# Reading a mixed surface: a small helical binder against an ArsR family regulator

The target was an ArsR family transcriptional regulator from Microbacterium, one of a family of DNA-binding proteins that switch genes, many of them in response to metal ions. The chosen site posed a mixed chemical problem. Greasy side chains lay close to arginines on one side and to acidic and small polar residues on the other, so a binder had to bury apolar surface without stranding charge. Everything said here about structure and binding was computed; none of it was measured in a laboratory.

Target: MSERNGLAIADVQRALGLSSVRVGIIRAAARGPVTAQDLMTELKVSRATLAPHTEALIAAGILVQQKDPTRAGARAGFNRLVWSVNPSVLADHLTVLSQSFSDGE

Starting design: MKKLLKKFSSKKEQREFLLAFIEVIFNLIPSLAKEKGVPDEELEKFEKEVDELLKQGASLATILRYMIRFYKKIAKQ

Co-folded model of the target and the binder:
Amino acid sequence: MSERNGLAIADVQRALGLSSVRVGIIRAAARGPVTAQDLMTELKVSRATLAPHTEALIAAGILVQQKDPTRAGARAGFNRLVWSVNPSVLADHLTVLSQSFSDGE
Amino acid sequence: MKKLLKKFSSKKEQREFLLAFIEVIFNLIPSLAKEKGVPDEELEKFEKEVDELLKQGASLATILRYMIRFYKKIAKQ
């Protein structure tokens, strides 16, 4: 499949966003796996503010969402989701993004 | 000008965006390089080149573009 040839700059812009929240999610997840609580604390945002950004990044494949089945006894984390960055997908998006820097930079 | 750069309302926002992704790549490289078996010598060369670009006053976009190129290289190994 030629899916890489279908990554348009508009798709990359939508996925990587111009929101400090969305970029902050990528920054945090790049340091290591993170939970929603980790992100809410670091970025100082509500879960409602966070949700559309994580959903967009998952849809783009940049974040990989995993459910930790070993969360016995973790009441606050009943459906504790852990997010990490997919290196290959991020690399593809960043490659396309870098083309937007070549004009006049 | 590319559409992405035009969406920033200030040079400060553009700078913060570029710095954020520079940080992202620096944070991802160690574990990816270990996973892909990238020699320590190659990582050291990358780090020295980025440091040299910074000292020479290269634009953040230039630095980020170099870093993206390296990151893609090791991610695809």
């Amino acid at each position: 499949m030629s899916e890489r040839n279908g990554l348009a700059i508009a798709d990359v812009q939508r996925a990587l966003g111009l929101s400090s929240v969305r970029v902050g999610i990528i920054r945090a997840a790049a340091r290591g796996p993170v939970t929603a609580q980790d992100l809410m604390t670091e970025l100082k945002v509500s879960r409602a503010t966070l949700a559309p950004h994580t959903e967009a990044l998952i849809a783009a494949g940049i974040l990989v969402q995993q459910k930790d089945p070993t969360r016995a006894g973790a009441r606050a984390g009943f459906n504790r989701l852990v997010w990490s960055v997919n290196p290959s997908v991020l690399a593809d998006h960043l490659t396309v993004l870098s083309q937007s820097f070549s004009d006049g930079e | 000008m590319k559409k992405l750069l035009k969406k920033f309302s200030s040079k400060k926002e553009q700078r913060e965006f570029l710095l954020a992704f520079i940080e992202v790549i620096f944070n991802l490289i160690p574990s990816l390089a270990k996973e892909k078996g990238v020699p320590d010598e190659e990582l050291e060369k990358f780090e020295k080149e980025v440091d040299e670009l910074l000292k020479q006053g290269a634009s953040l976009a230039t630095i980020l573009r170099y870093m993206i190129r390296f990151y893609k290289k090791i991610a695809k190994q």

The target's apolar surface included Leu16, Val23, Ile26, Leu94, Leu97 and Phe101. Arg27 and Arg31 supplied positive charge, Asp92 and Asp103 negative. The binder, a 77-residue miniprotein, met this surface with its N-terminal loop, its first helix and its third helix. Each mutant below was compared with the current lead, which at first was the starting design.

## Leucine for Phe17, tyrosine for Phe21, proline for Val24

Three replacements were made together on the binder's first helix. With them, the binder was predicted to bind the target far worse, and the starting design remained the lead. Phe17 had lain against the target's Val23 and Leu97, Phe21 against Leu16, Val23, Ile26 and Leu94, and Val24 against Ile26, Arg27 and Ala30. The mutant gave no trustworthy arrangement to compare. Proline tends to disrupt helices, which may have contributed, but the three effects could not be separated.

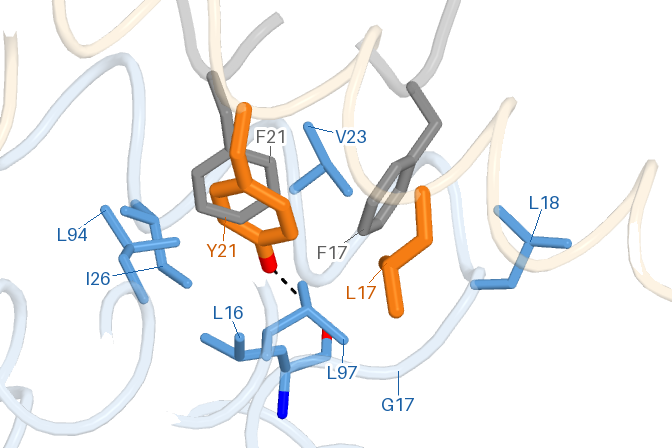
Tyrosine in place of Phe21 and leucine in place of Phe17, near target residues including Leu16, Val23 and Leu94; old side chains are gray, new ones orange and the target's residues blue. Here and below, any dashes link polar atoms that lie close in one sampled model; the text goes by what most predictions agree on, which may be fewer bonds.

## Lysine for Ala20, lysine for Tyr71, valine for Lys72

One replacement fell on the first helix and two on the third. The mutant was predicted to associate with the target far less readily than the current lead, which stayed in place. Ala20 had touched the target's Arg27, so a lysine there probably set two positive charges near each other. Tyr71 had rested on Pro87 and Ala91 and hydrogen-bonded to the backbone of Pro87, while Lys72 had lain on Ala91. No reliable pose emerged, and the blame could not be divided.

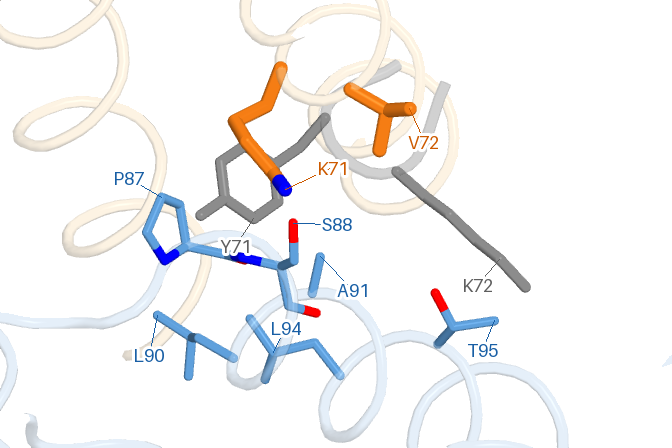
Lysine in place of Tyr71 and valine in place of Lys72, near the target's Pro87, Ala91 and Leu94.

## Asparagine for Lys2, leucine for Phe8, threonine for Phe17

Two loop residues and one on the first helix changed. Predicted binding with these replacements held at about the same level, and the lead was not replaced. Asn2 and Leu8 lost the earlier contacts with the target's Ser100 and Leu18, and Thr17 only grazed Phe101. Elsewhere, the binder's Gln14 reached Phe101, Phe21 reached Leu97, and the Arg65 side chain hydrogen-bonded to the backbone of Ser98. These gains may have offset the losses.

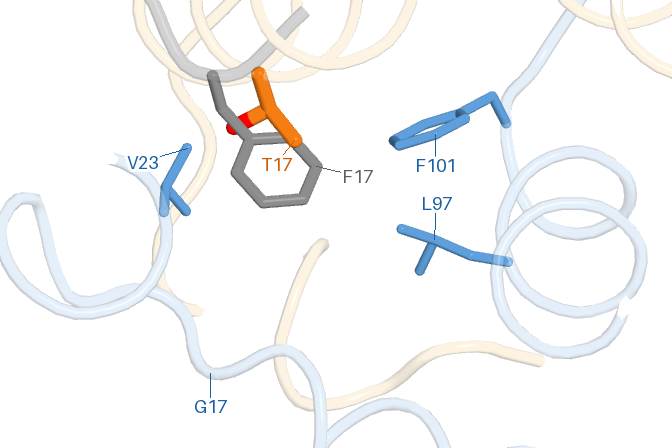
Threonine in place of Phe17, near the target's Val23, Leu97 and Phe101.

## Leucine for Ile68

This single replacement sat on the third helix. Predicted binding by the Leu68 mutant surpassed that of the current lead, and the mutant took its place. Ile68 had rested on the target's Leu94 and Thr95; Leu68 lay on Ala91 and Leu94. The likely reason is that leucine, equally greasy but branched differently, met a more apolar pair of neighbors. Arg65 also gained a hydrogen bond to the backbone of Ser98, although Glu23 lost its salt bridge with Arg31.

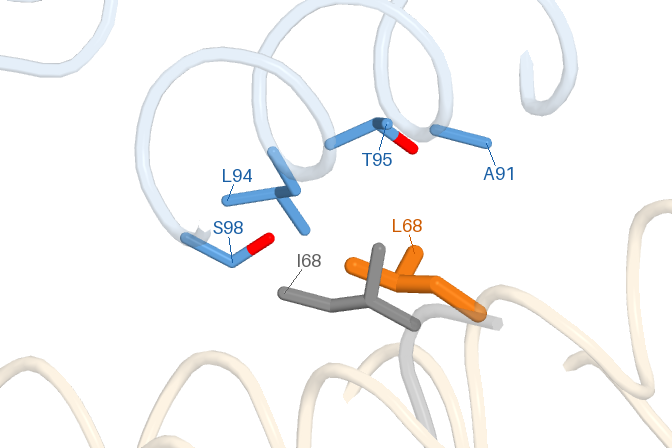
Leucine in place of Ile68, near the target's Ala91, Leu94 and Thr95.

## Glutamine for Lys3, aspartate for Ala20

The first change was in the loop, the second on the first helix. For this pair, the model expected binding to fall, so neither was kept. Residue 3 had no steady contact before or after. Asp20 did form a salt bridge with the target's Arg27, as opposite charges would suggest, but the pose shifted and the binder's Phe21 lost Leu16 and Leu97 while gaining Ile26. The new charge pair apparently did not repay the apolar contact given up.

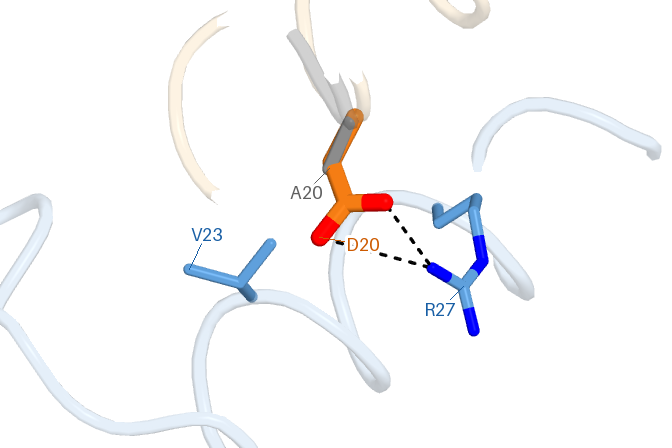
Aspartate in place of Ala20, near the target's Val23 and Arg27.

## Glutamate for Lys2, leucine for Ile25, aspartate for Leu28

One loop residue and two on the first helix were replaced. With all three, the binder was predicted to bind the target far worse, and the lead stood. Residue 2 touched nothing steadily in either version. Leu25 lost the contact Ile25 had made with the target's Leu94, and Asp28 kept only faint contact with Ala30 and Pro87. A charged group so near apolar surface was a plausible cost, though no single change could be held responsible.

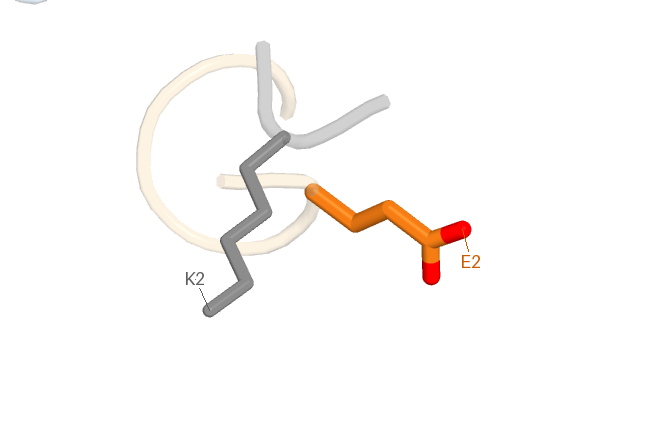
Glutamate in place of Lys2, with the old binder laid onto the new pose and no target residue close enough to be drawn.

## Threonine for Leu68

Here the newly adopted Leu68 on the third helix was replaced alone. The mutant was predicted to associate less readily than the current lead, and Leu68 was retained. Thr68 lay on the target's Leu94 and Thr95 but no longer on Ala91, and Lys72 lost its hydrogen bond to Thr95. Threonine is smaller and more polar than leucine, which probably made it a poorer partner for Leu94.

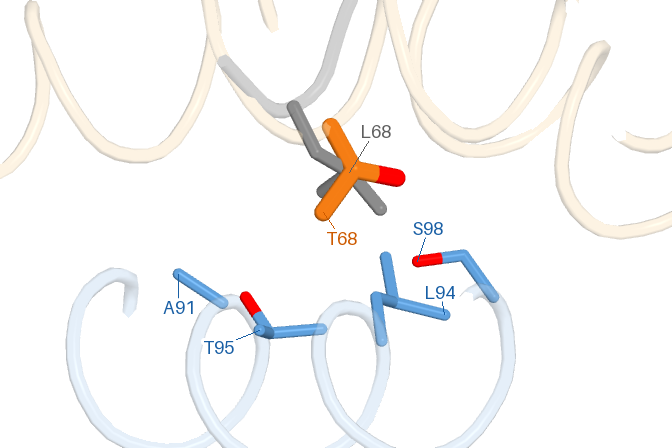
Threonine in place of Leu68, near the target's Ala91, Leu94 and Thr95.

## Aspartate for Leu18

Leu18, on the first helix, faced the target's Phe101. Predicted binding with aspartate there worsened greatly, and leucine stayed. Asp18 made only slight contact with Phe101. The pose moved, and the binder's Phe8 lost Phe101 while Phe21 lost Leu97. A negative charge is a poor match for an apolar ring, and that mismatch probably accounted for much of the loss.

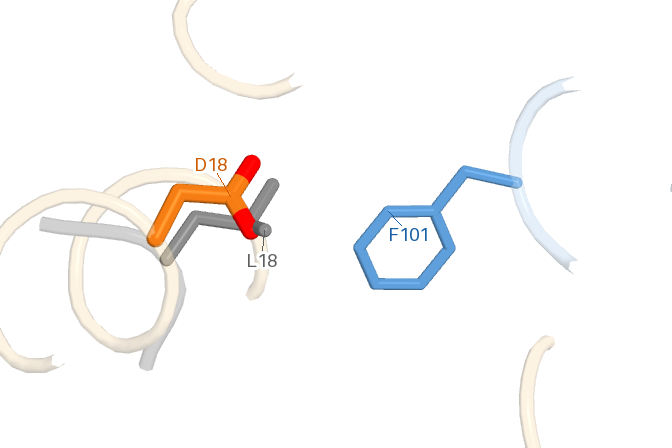
Aspartate in place of Leu18, near the target's Phe101.

## Phenylalanine for Arg65

Arg65, on the third helix, had lain on the target's Ser98, with hydrogen bonds from its side chain to the Ser98 backbone and to Ser102. Predicted binding by the Phe65 mutant trailed that of the current lead, so arginine was kept. Phe65 still covered Ser98 and also reached Gln99, but both hydrogen bonds were gone. An aromatic ring probably could not replace that polar pairing.

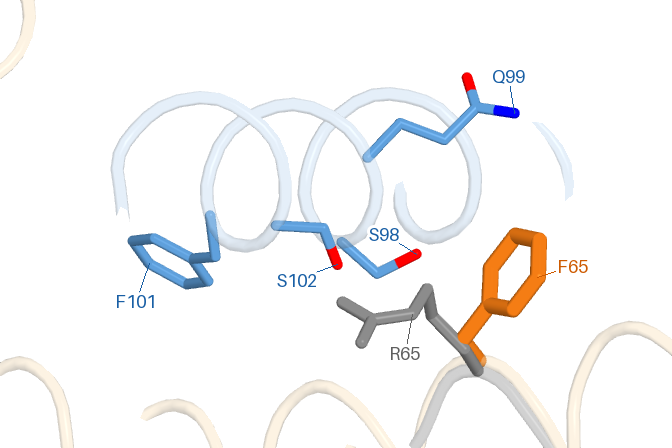
Phenylalanine in place of Arg65, near the target's Ser98, Gln99 and Ser102.

## Lysine for Ile25

Ile25 sat on the first helix, against the target's Leu94. For lysine at this position, the model expected binding to fall steeply, and the replacement was dropped. No dependable pose was available, so the new contacts could not be read. The likeliest explanation is that a charged side chain was a poor substitute for an apolar one beside a leucine.

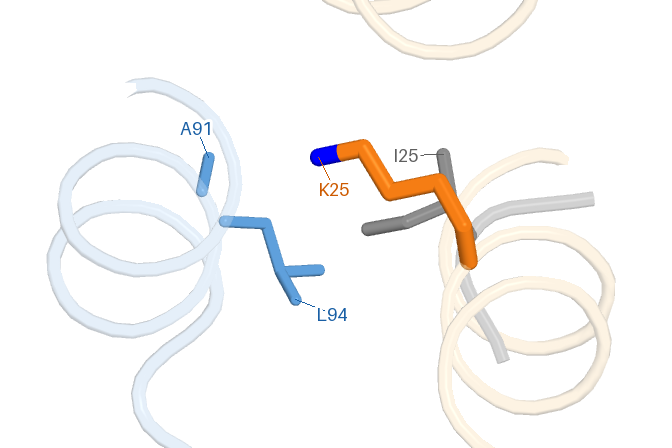
Lysine in place of Ile25, near the target's Ala91 and Leu94.

## Serine for Lys7

Lys7 belonged to the N-terminal loop and lay against the target's Gln13. With serine instead, the binder was predicted to bind the target about equally well, and the lead was left unchanged. Ser7 was too short to keep that contact and merely brushed Leu18. The lysine's contact with Gln13 therefore seemed to contribute little.

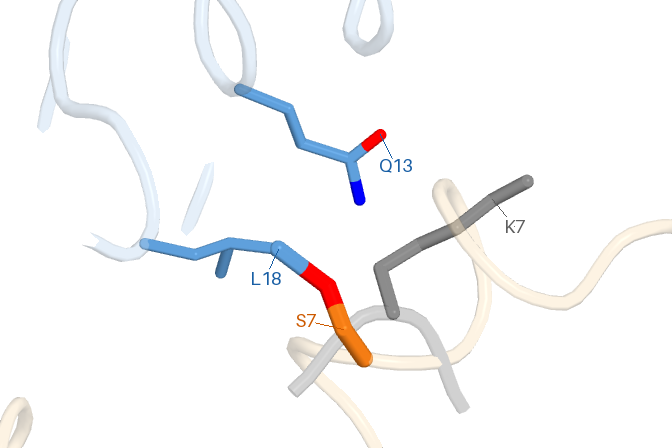
Serine in place of Lys7, near the target's Gln13 and Leu18.

## Arginine for Phe17, glutamine for Leu64, leucine for Lys72

The first replacement was on the first helix, the others on the third. This mutant was predicted to associate far less readily than the current lead and was rejected. Phe17 had rested on the target's Leu18, Ser19 and Val23, and Lys72 had formed a salt bridge with Asp92 and a hydrogen bond to Thr95; Leu64 had only skimmed Ser98. Losing the Asp92 charge pair may have hurt, but the pose was unreliable and the changes came together.

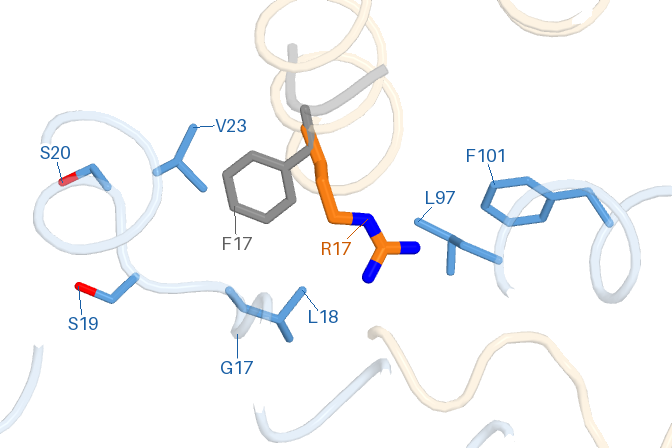
Arginine in place of Phe17, near the target's Leu18, Val23, Leu97 and Phe101.

## Arginine for Lys3, glutamine for Leu4, serine for Phe21

Two loop residues and one on the first helix changed. Predicted binding with the trio worsened, and none was carried forward. Residue 3 again made no steady contact. Gln4 lost Leu4's hold on the target's Ile9 and Gln13. Ser21 kept Leu94 but lost Leu16, Val23 and Leu97, perhaps because it was too small to span them. Phe17 shifted onto Leu16, Leu94 and Leu97, evidently without full compensation.

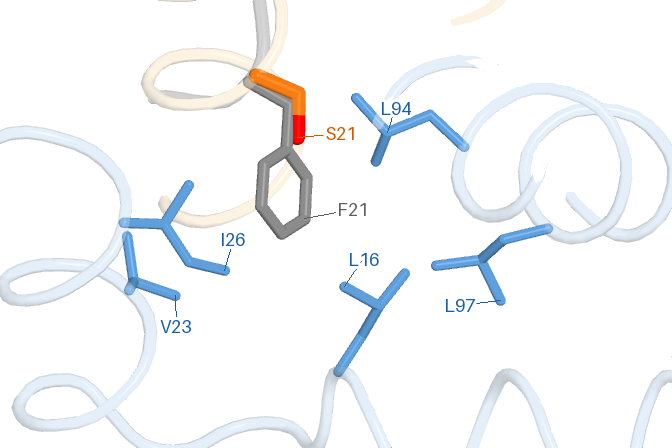
Serine in place of Phe21, near the target's Leu16, Val23, Leu94 and Leu97.

## Tyrosine for Leu5, tyrosine for Phe21, threonine for Tyr71

The loop, the first helix and the third helix each received one replacement. Predicted binding by this mutant surpassed that of the current lead, and all three changes were adopted. The contacts did not plainly explain why. Tyr5 hardly met the target's Gln13, where Leu5 had lain on Phe101; Tyr21 touched Val23, Ile26 and Leu94; and Thr71 kept Ala91 but not Pro87. The pose shifted, however, and the binder's Phe17 gained Leu97 and Phe101.

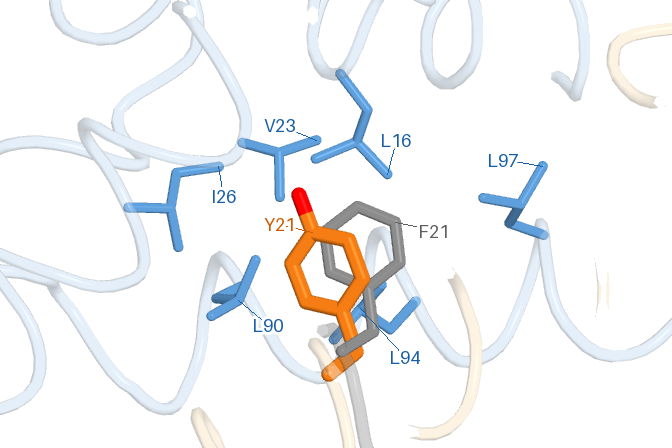
Tyrosine in place of Phe21, near the target's Val23, Ile26 and Leu94.

## Phenylalanine for Tyr21

This replacement restored the original residue at position 21 while leaving Tyr5 and Thr71 in place. For Phe21, the model expected binding to hold at about the same level, and the lead kept its tyrosine. Either ring lay against the target's Val23, Ile26 and Leu94. The hydroxyl group therefore seemed to matter little, and the preceding gain probably did not come from it alone.

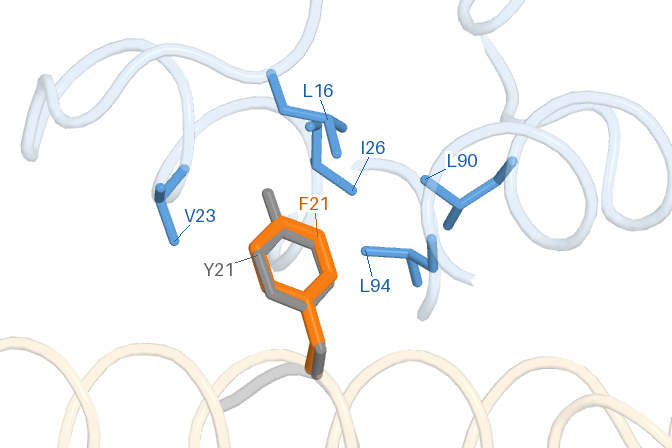
Phenylalanine in place of Tyr21, near the target's Val23, Ile26 and Leu94.

## Glutamine for Leu18, leucine for Ile25, serine for Asn27

All three positions were on the first helix. With these replacements, the binder was predicted to bind the target worse, and the lead was unchanged. Gln18 still lay on the target's Phe101, but Leu25 had only a light touch on Leu94, and Ser27 likewise on Ala30 and Arg31. On the third helix, Arg65 lost its hydrogen bond to the Ser98 backbone and Thr71 lost Ala91. Weakened contact along both helices fit the result, without singling out one change.

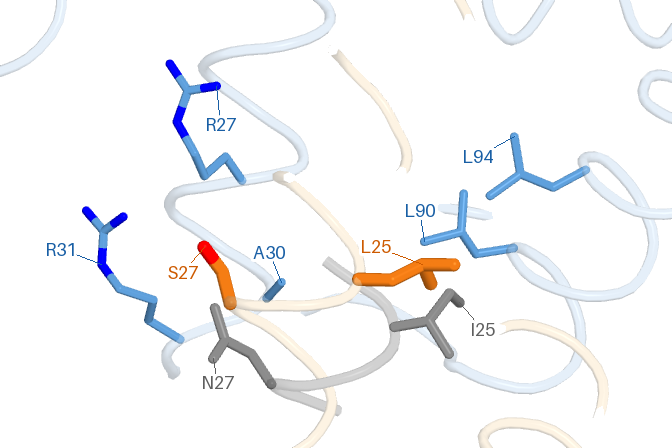
Serine in place of Asn27 and leucine in place of Ile25, near the target's Ala30, Arg31 and Leu94.

## Asparagine for Lys3, isoleucine for Leu4

These neighbors lay in the N-terminal loop. The mutant was predicted to associate more readily than the current lead, and both changes were kept. Asn3 rested on the target's Ile9 and hydrogen-bonded to Ser100, a sensible match of polar groups. Ile4 lay on Gln13, Gly17 and Leu18, and its backbone hydrogen-bonded to Gln13, as did that of Lys2. Tyr5 now reached Ile9, and its side chain hydrogen-bonded to the Gly17 backbone. The two replacements were not tested apart.

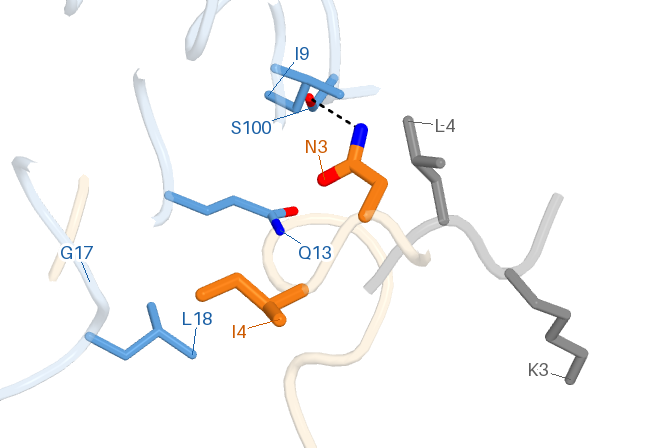
Isoleucine in place of Leu4 and asparagine in place of Lys3, with the old binder laid onto the new pose, near the target's Ile9, Gln13 and Ser100.

## Asparagine for Lys2, leucine for Arg65, threonine for Leu68

One loop residue and two on the third helix were replaced. Predicted binding with all three worsened greatly, and the lead held. Arg65 had formed a salt bridge with the target's Asp103 and hydrogen bonds to the backbones of Ser98 and Phe101; Leu65 could supply neither. Thr68 kept Ala91 and Leu94 and added a hydrogen bond to Thr95. In the loop, Asn3 lost Ser100 and Tyr5 lost Ile9. The combination left the shares of blame open.

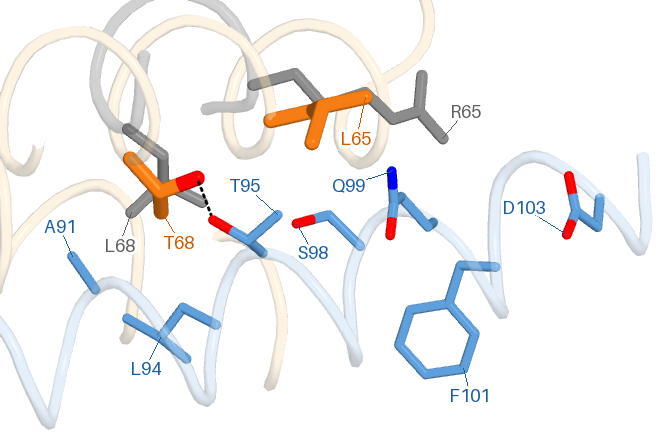
Leucine in place of Arg65 and threonine in place of Leu68, near the target's Leu94, Ser98 and Asp103.

## Leucine for Arg65

The same replacement on the third helix was then made alone. Predicted binding by the Leu65 mutant trailed that of the current lead, and arginine remained. Leu65 lay on the target's Thr95, Ser98 and Gln99, but the salt bridge with Asp103 and the backbone hydrogen bonds were lost. An apolar side chain could not satisfy that charge, which probably explains the loss.

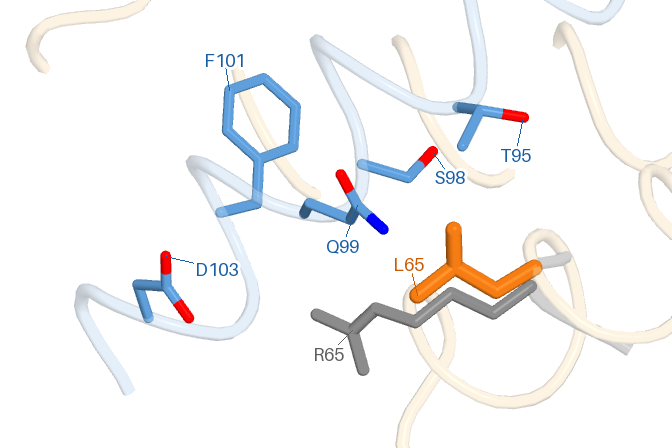
Leucine in place of Arg65, near the target's Ser98, Gln99, Phe101 and Asp103.

## The best design

The best design was therefore the lead carrying Asn3, Ile4, Tyr5, Tyr21, Leu68 and Thr71. It was predicted to bind far better than the starting design, through a confidently modelled interface.

Final design: MKNIYKKFSSKKEQREFLLAYIEVIFNLIPSLAKEKGVPDEELEKFEKEVDELLKQGASLATILRYMLRFTKKIAKQ

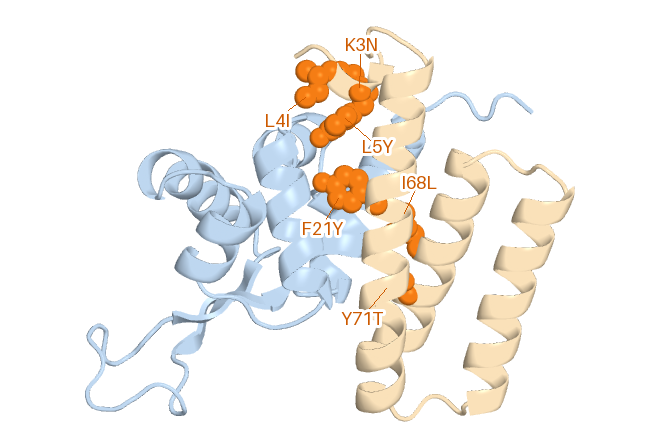
The whole final complex, with the target pale blue, the binder pale orange and the side chains that differ from the start shown as orange spheres.

## What this target wants from a binder

The predictions favored an apolar first helix. Position 21 wanted an aromatic ring against Val23, Ile26 and Leu94, and phenylalanine and tyrosine served about equally. Leu18 and Ile25 suited Phe101 and Leu94; a charge at either position, tested alone, was heavily penalized. Phe17 made broad contact in the final design, yet threonine was tolerated there in one combination, so its importance stayed uncertain.

On the third helix, position 68 favored leucine over isoleucine or threonine. Position 65 called for arginine, which could answer both Asp103 and the exposed backbone; phenylalanine and leucine each fell short alone. Lys72 paired with Asp92, but its replacements were tested only in company.

In the loop, Asn3 and Ile4 were favored as a pair, with Tyr5 beside them, whereas Lys7 could become serine at little predicted cost. The predictions advised against placing charge on the apolar patch or trading Arg65 for a greasy residue. They also gave weaker warnings, from combined changes only, against proline at position 24 and aspartate at position 28.